# Substitutions in a nanobody against a flavin reductase family protein

Our target was a flavin reductase family protein from Aquibium: MDPTRFRQAMRLHAAGVCIVASGSGEERHGMTVSSVTSVSAEPPLVLVCLNRNASCHDPITAAPAFSVNILAAHQTEVAMAFAGATGLSGPRKFEIGRWTQTSAPVLDTALQTLLCEPAGRHDAGTHTILIGRVVEALGSGGDGALVNFDGAMREVAASTRRAA

The starting binder was this nanobody: DVQLVESGGGLVQPGGSLRLSCAYSGSVDSIQAMDWYRQAPGKERELVAGIIINEGSKADSTNYADSVKGRFTISRDSAKNTVYLQMNSLKPEDTAVYYCNAITLDRLDVYFYWGQGTQVTVSS

All the structures and binding effects here were predicted by computation, and none was measured. Numbering runs sequentially along each chain, without an antibody scheme.

Let's begin with the site. The binder's CDR3 loop reached from the target helix bearing R7, M10 and R11 across to target N51, H127 and N148. CDR1 met the target backbone at G151 and M153, and all three CDRs converged on target M80. From the framework, binder L47 and S61 touched target T86 and E77, respectively. Each variant was made from the best design so far, which I'll call the template.

1. We began with E55Q+Y113F. Binder E55 only grazed target A152 and M153, and Y113 had no lasting contact. For binding to the target, the pair was predicted to be inconsequential, and the template stayed. Q55 remained peripheral and F113 found no partner, so there was probably little to gain or lose.

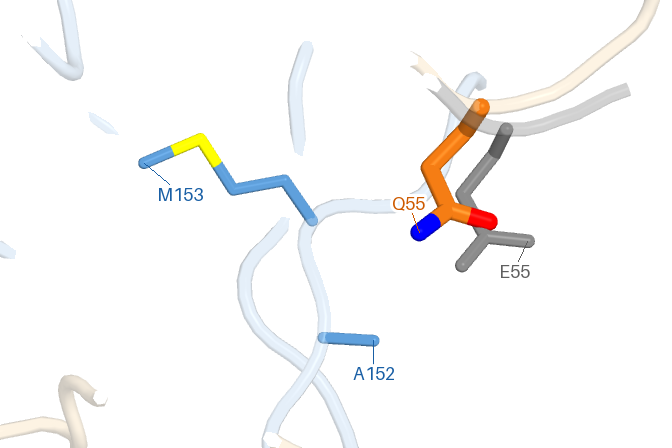
E55Q beside target A152 and M153, with the old side chain gray, the new one orange and the target residues blue. Throughout, dashed lines are the polar contacts of just the one model drawn; the text follows the consensus of the predictions, so the two can differ.

2. In A33W+R107L, the original A33 brushed target M80 and A85, while R107 lay against target M10, H13 and A15 and hydrogen-bonded to H13. Predicted binding went down. W33 settled onto target M80 and A85, and L107 found contacts of its own, but the bond to target H13 disappeared, and binder I52 and L105 left target M80. Crowding by tryptophan or the loss of arginine could explain it.

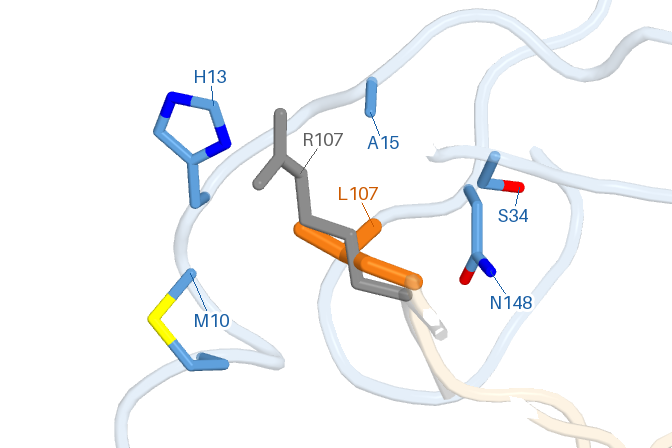
R107L among target M10, H13, A15, S34 and N148.

3. Next came Q32N+L108F. Q32 touched target M80 and A152 and hydrogen-bonded to the backbone of G151 and M153; L108 rested on target H127. The computed verdict was a probable improvement, and this became the template. The shorter N32 kept the backbone bonds, while F108 lay against target F6, R7 and M10 and bonded to H127 through its backbone. Aromatic packing on that helix plausibly helped, though neither substitution was tested alone.

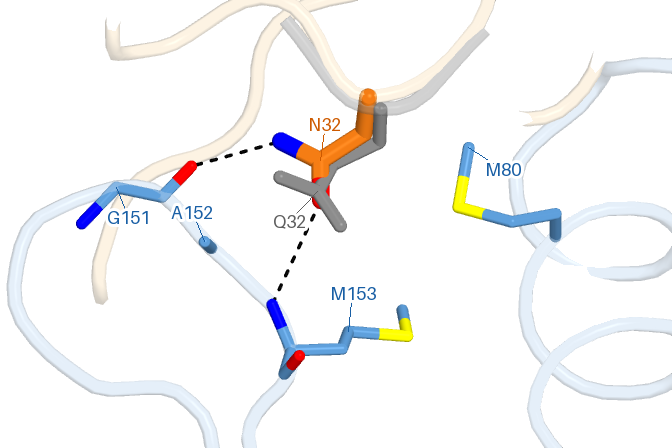
Q32N with target M80, G151, A152 and M153.

4. S30N+N32Y+L105V changed the serine bonded to target R11, the asparagine bonded to target G151 and M153, and a leucine on target M80. Predicted affinity worsened greatly. N30 kept its bond, and the V105 backbone also reached target R11. Y32 covered target M80, A152 and M153 without the backbone bonds, and binder I52 lost its packing. A bulky ring may be a poor substitute for a small amide here.

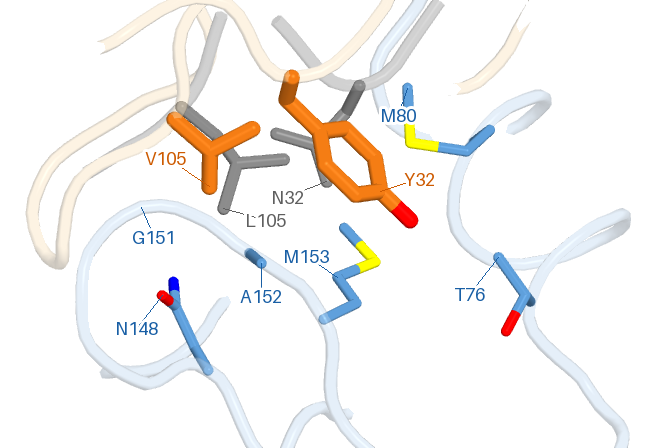
N32Y+L105V near target M80, N148, G151 and M153.

5. Consider S30L+D35N+D106R. S30 bonded to target R11, D35 skimmed target A85 and T86, and D106 made a salt bridge with target R7 and a backbone bond to N148. Applied to this binder, the set was predicted to be detrimental. L30 and R106 both reached target G151, while N35 stayed marginal. The charge reversal removed the salt bridge and put a positive group near target R11, a likely penalty.

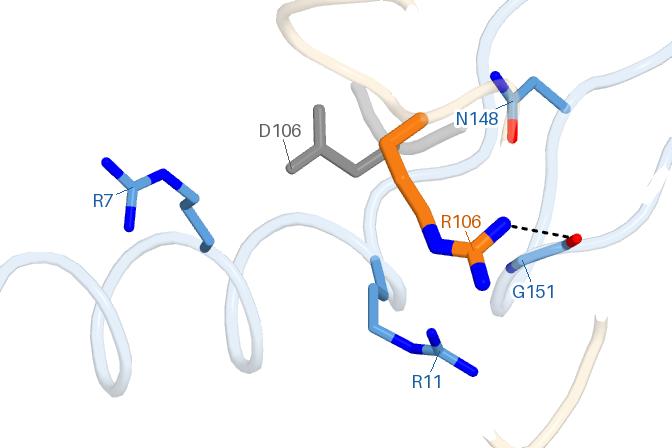
D106R with target R7, R11, N148 and G151.

6. L105H+R107P replaced the leucine on target M80 and the arginine spanning target M10, H13, A15 and S34. This variant was modelled as a weaker binder than the template. H105 hydrogen-bonded to target N148, but binder D106 lost its bond there, and P107 retained only target M10. Proline has neither arginine's reach nor its hydrogen-bond donors, which may have mattered.

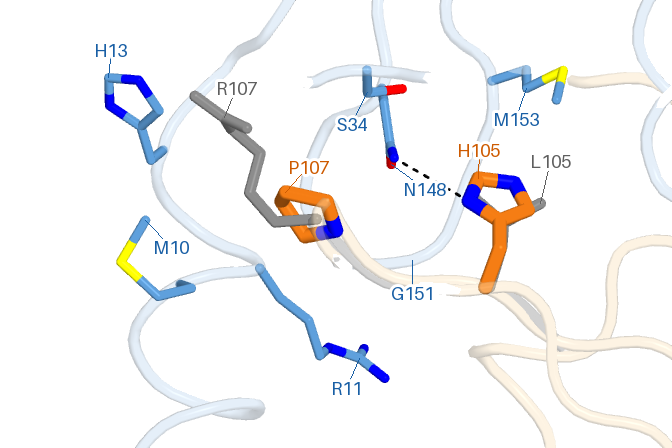
L105H+R107P near target M10, H13, S34, N148 and M153.

7. With L105V+D106L+F108L, the old residues were L105 on target M80, D106 paired with target R7, and F108 against target F6, R7 and M10. For binding, the combination was predicted to be harmful. V105 touched target M80 and M153, but L106 made only glancing contacts and L108 did not keep the helix packing. Giving up both the salt bridge and the ring probably loosened the hold around target R7.

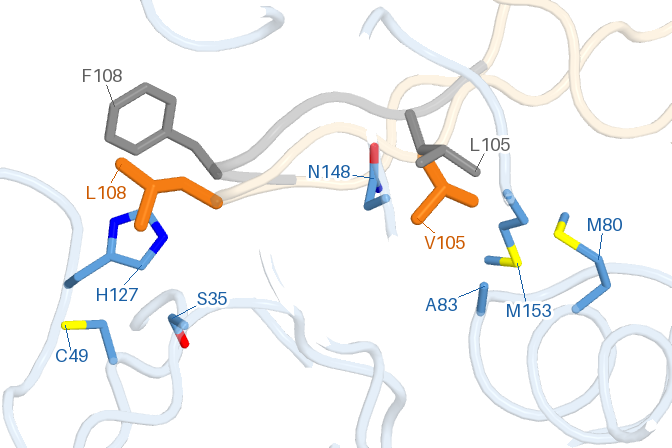
L105V+F108L with target M80, H127, N148 and M153.

8. I52S+Y111M altered an isoleucine lying on target E77 and M80 and a tyrosine lying on target R7. Computed binding went down sharply. Neither new residue held a lasting contact, and a new salt bridge from binder D109 to target R7 evidently did not compensate. Packing vanished at separate patches, so either loss could have dominated.

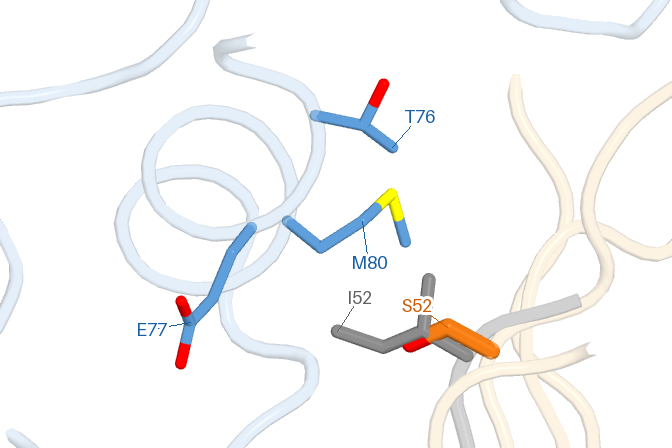
I52S beside target T76, E77 and M80.

9. Then came D109H+Y111D, where D109 had hydrogen-bonded to target N51 and Y111 had leaned on target R7. The prediction was a probable impairment. H109 kept the bond and D111 formed a salt bridge with target R7, but binder D106 lost its bond to target N148 and binder R107 left target A15. The new charge pair may have been worth less than the tyrosine packing and the loop's earlier fit.

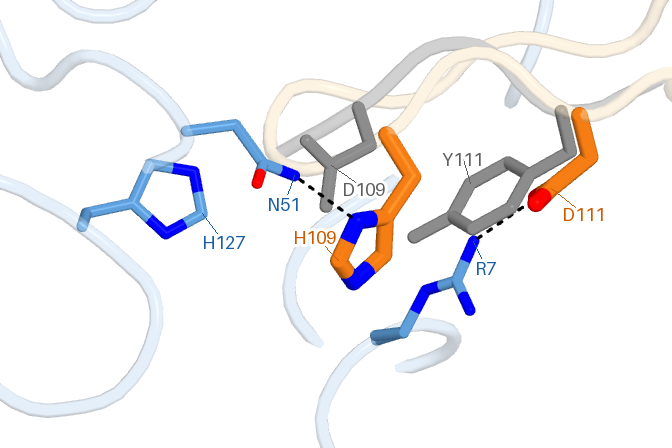
D109H+Y111D with target R7, N51 and H127.

10. A33K+R107S+F112Y changed the alanine near target M80, the arginine bonded to target H13 and S34, and a phenylalanine on target G84. Expected affinity worsened markedly. K33 reached target M80, but S107 and Y112 scarcely met the surface, and binder S30 and D106 lost hydrogen bonds. Weakening several parts of CDR3 together may account for the size of the drop.

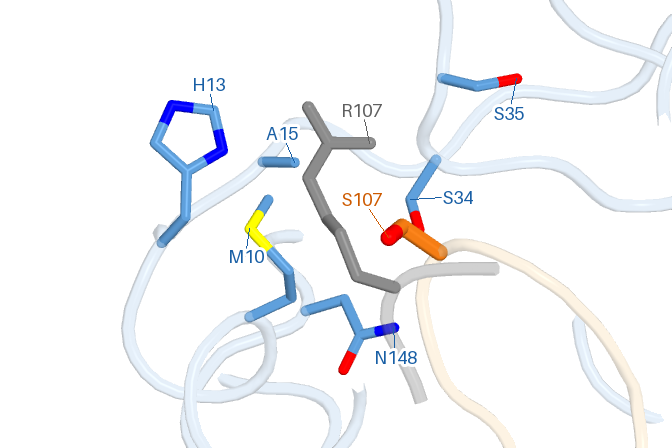
R107S among target M10, H13, A15, S34 and N148.

11. In N32Y+D106A, the asparagine had bonded to the target backbone at G151 and M153, and the aspartate to target R7 and N148. Applied to the template, the pair was predicted to be severely detrimental. The variant could not be placed reliably on the target, so its contacts are unknown. Removing polar anchors from both CDR1 and CDR3 is a plausible cause.

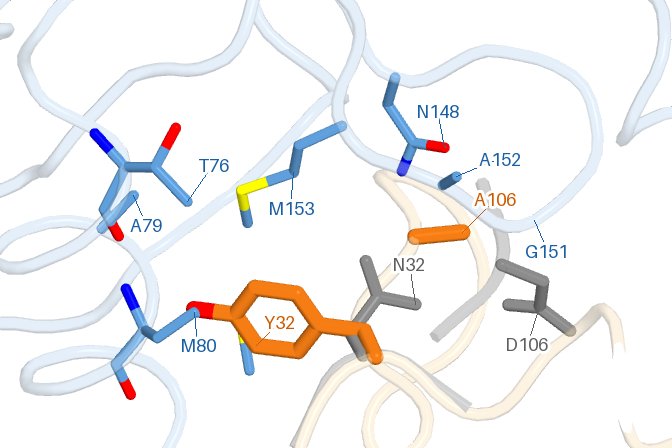
N32Y+D106A laid onto the earlier design's pose, near target M80, N148, G151 and M153.

12. E55Y+G56S+R107P involved E55, which touched target R154; G56, which had no regular partner; and R107, which stretched across target M10, H13, A15 and S34. The variant was modelled as about as effective a binder as the template, which was retained. P107 again kept only target M10, while Y55 met target A152 and S56 met target E155. Those CDR2 contacts may have offset the loss of arginine.

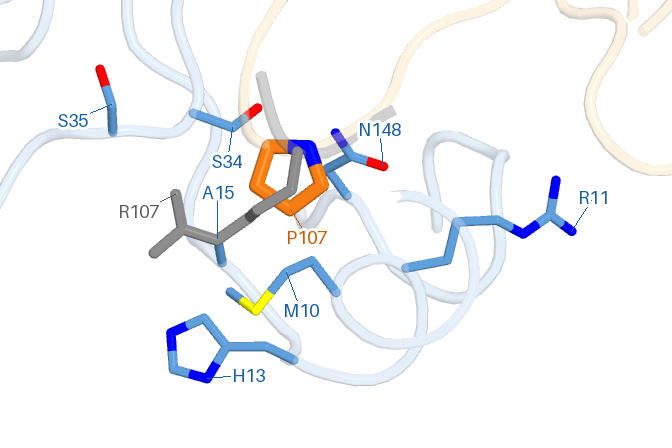
R107P with target M10, H13, A15 and S34.

13. N32D+F108P+F112M replaced the amide bonded to target G151 and M153, the ring on target F6, R7 and M10, and the ring on target G84. For binding, this was predicted to be very harmful. M112 preserved its contact, but D32 lost the backbone bonds and P108 touched only target H127. Aspartate's side chain cannot donate hydrogen bonds to backbone carbonyls, which probably compounded the lost aromatic packing.

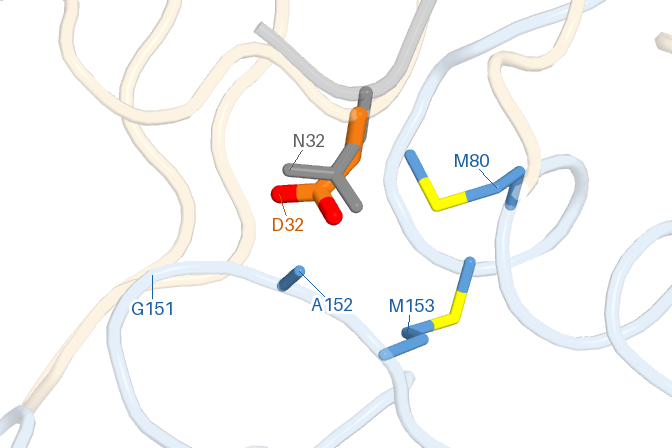
N32D beside target M80, G151, A152 and M153.

14. Now take N54H+G56S+V110S. N54 lightly brushed target T76, G56 had no persistent contact, and V110 sat on target A83. Predicted binding went up, and all three substitutions entered the template. H54 rested on target T76, and S110 added a hydrogen bond to the backbone of target A83 while staying packed against it. S56 found no partner, though binder K58 and L105 gained contacts with target E155 and M153, respectively. The histidine ring and the S110 hydroxyl are plausible contributors, but their effects were not separated.

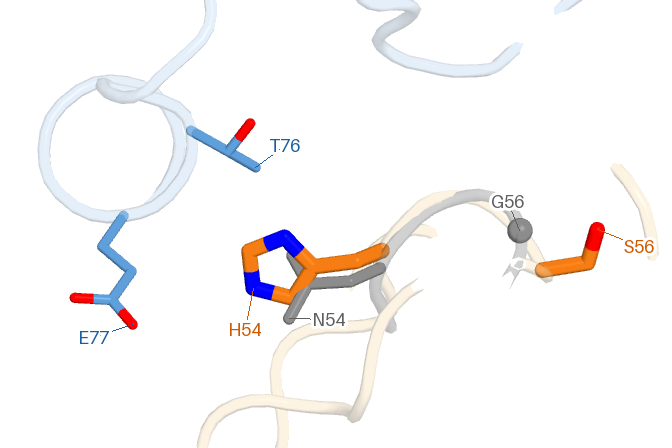
N54H+G56S near target T76 and E77.

15. In D29G+E55H, D29 had grazed target G151. E55 had touched target R154 and bonded to the backbone of target E155, close to that residue's negative charge. The computed result was a probable wash, leaving the template unchanged. G29 stayed marginal and H55 lay on target A152. Relief of repulsion may have balanced the lost hydrogen bond.

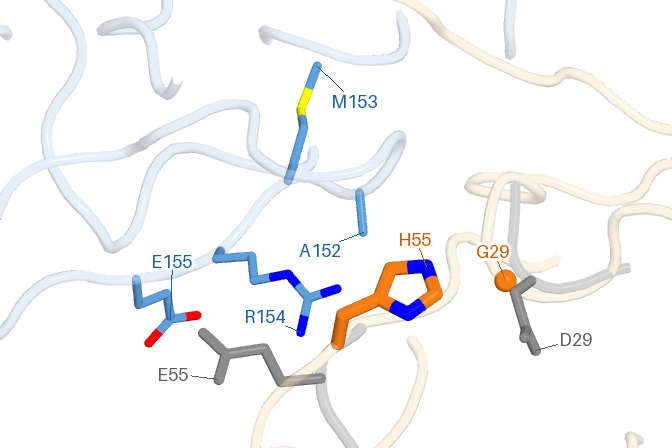
D29G+E55H with target A152, M153, R154 and E155.

16. D29G+R107P changed the same aspartate near target G151, along with the arginine bonded to target H13 and S34. Predicted affinity worsened. G29 had no stable contact, and P107 held only target M10. Binder N32 lost its bond to target M153, as did binder D106 to target N148, although CDR1 gained contacts elsewhere. Since D29G had just been tolerated, proline was the likelier cause.

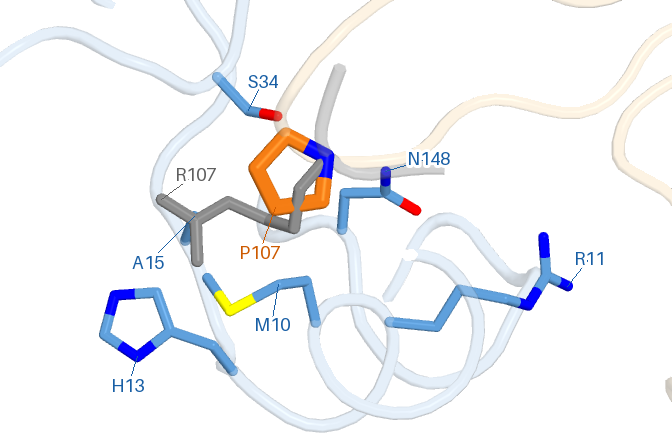
R107P near target M10, R11, H13 and S34.

17. E55H+L105H+R107P replaced residues lying, respectively, on target R154 and E155, on target M153, and on target M10, H13 and A15. Applied to this binder, the set was predicted to be detrimental. H55 met target A152 and H105 hydrogen-bonded to target S34, while P107 was again confined to target M10. The histidines apparently could not make up for the arginine's contacts.

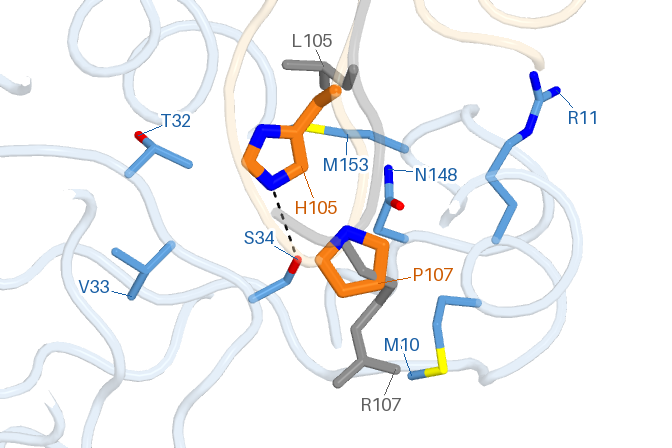
L105H+R107P among target M10, T32, S34, N148 and M153.

18. E55H+L105H changed the glutamate on target R154 and E155 and the leucine on target M153. It was modelled as a roughly equal binder, so the template stood. H55 touched target A152 and R154, while H105 nestled against target T32, V33 and M153 and bonded to S34 and N148. These gains perhaps balanced the hydrogen bonds lost by binder S30 and D106. This variant differed from the previous one only by keeping R107, which ties that predicted decline to R107P.

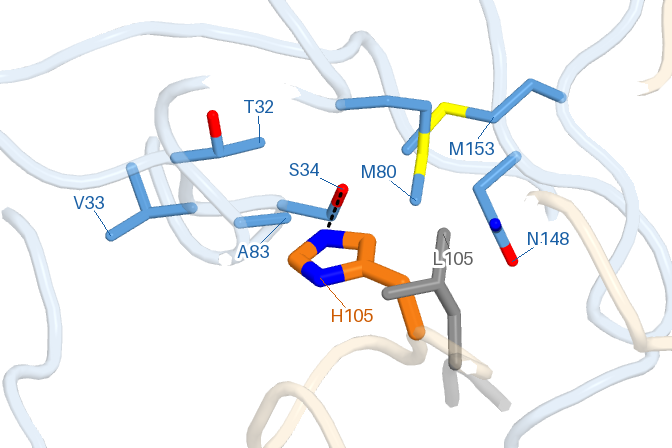
L105H with target T32, V33, S34, N148 and M153.

The best design overall was variant 14, carrying Q32N+N54H+G56S+L108F+V110S. It was predicted to bind far better than the starting nanobody, with a confidently modelled interface.

Here is its sequence: DVQLVESGGGLVQPGGSLRLSCAYSGSVDSINAMDWYRQAPGKERELVAGIIIHESSKADSTNYADSVKGRFTISRDSAKNTVYLQMNSLKPEDTAVYYCNAITLDRFDSYFYWGQGTQVTVSS

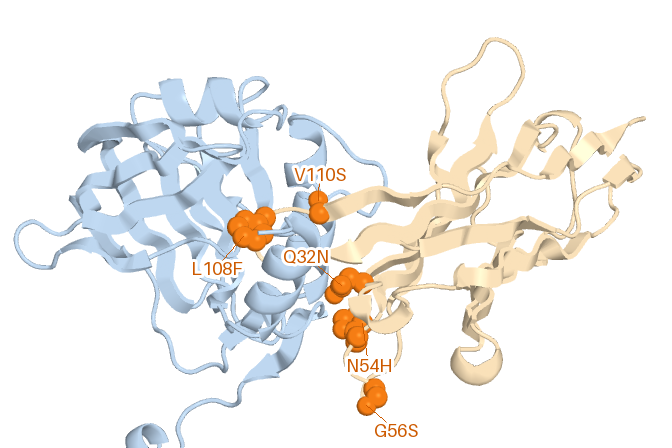
The whole final complex, with the target pale blue, the binder pale orange and the side chains that differ from the start as orange spheres.

So what does this target want? In CDR3, the predictions favored an acidic D106 opposite target R7, a long hydrogen-bond donor in R107 reaching target H13 and S34, and aromatic F108 and Y111 against the helix around target R7. In CDR1, they favored a small amide, N32, bonded to the target backbone at G151 and M153. Along the helix bearing target M80, they favored hydrophobic binder I52, with H54 on target T76 and a small hydroxyl, S110, at target A83. Most of these preferences were inferred from substitutions made together.

Binder positions 29, 55 and 113 appeared tolerant, and 105 accepted histidine. The predictions argued against tyrosine or aspartate at 32, removing or reversing the charge at 106, and stripping packing from 52, 108 or 111. Replacing R107 was also disfavored, breaking even only once, alongside CDR2 substitutions. New contacts seldom made up for losing these anchors, and the designs predicted to bind better kept the interface's core while adding to it.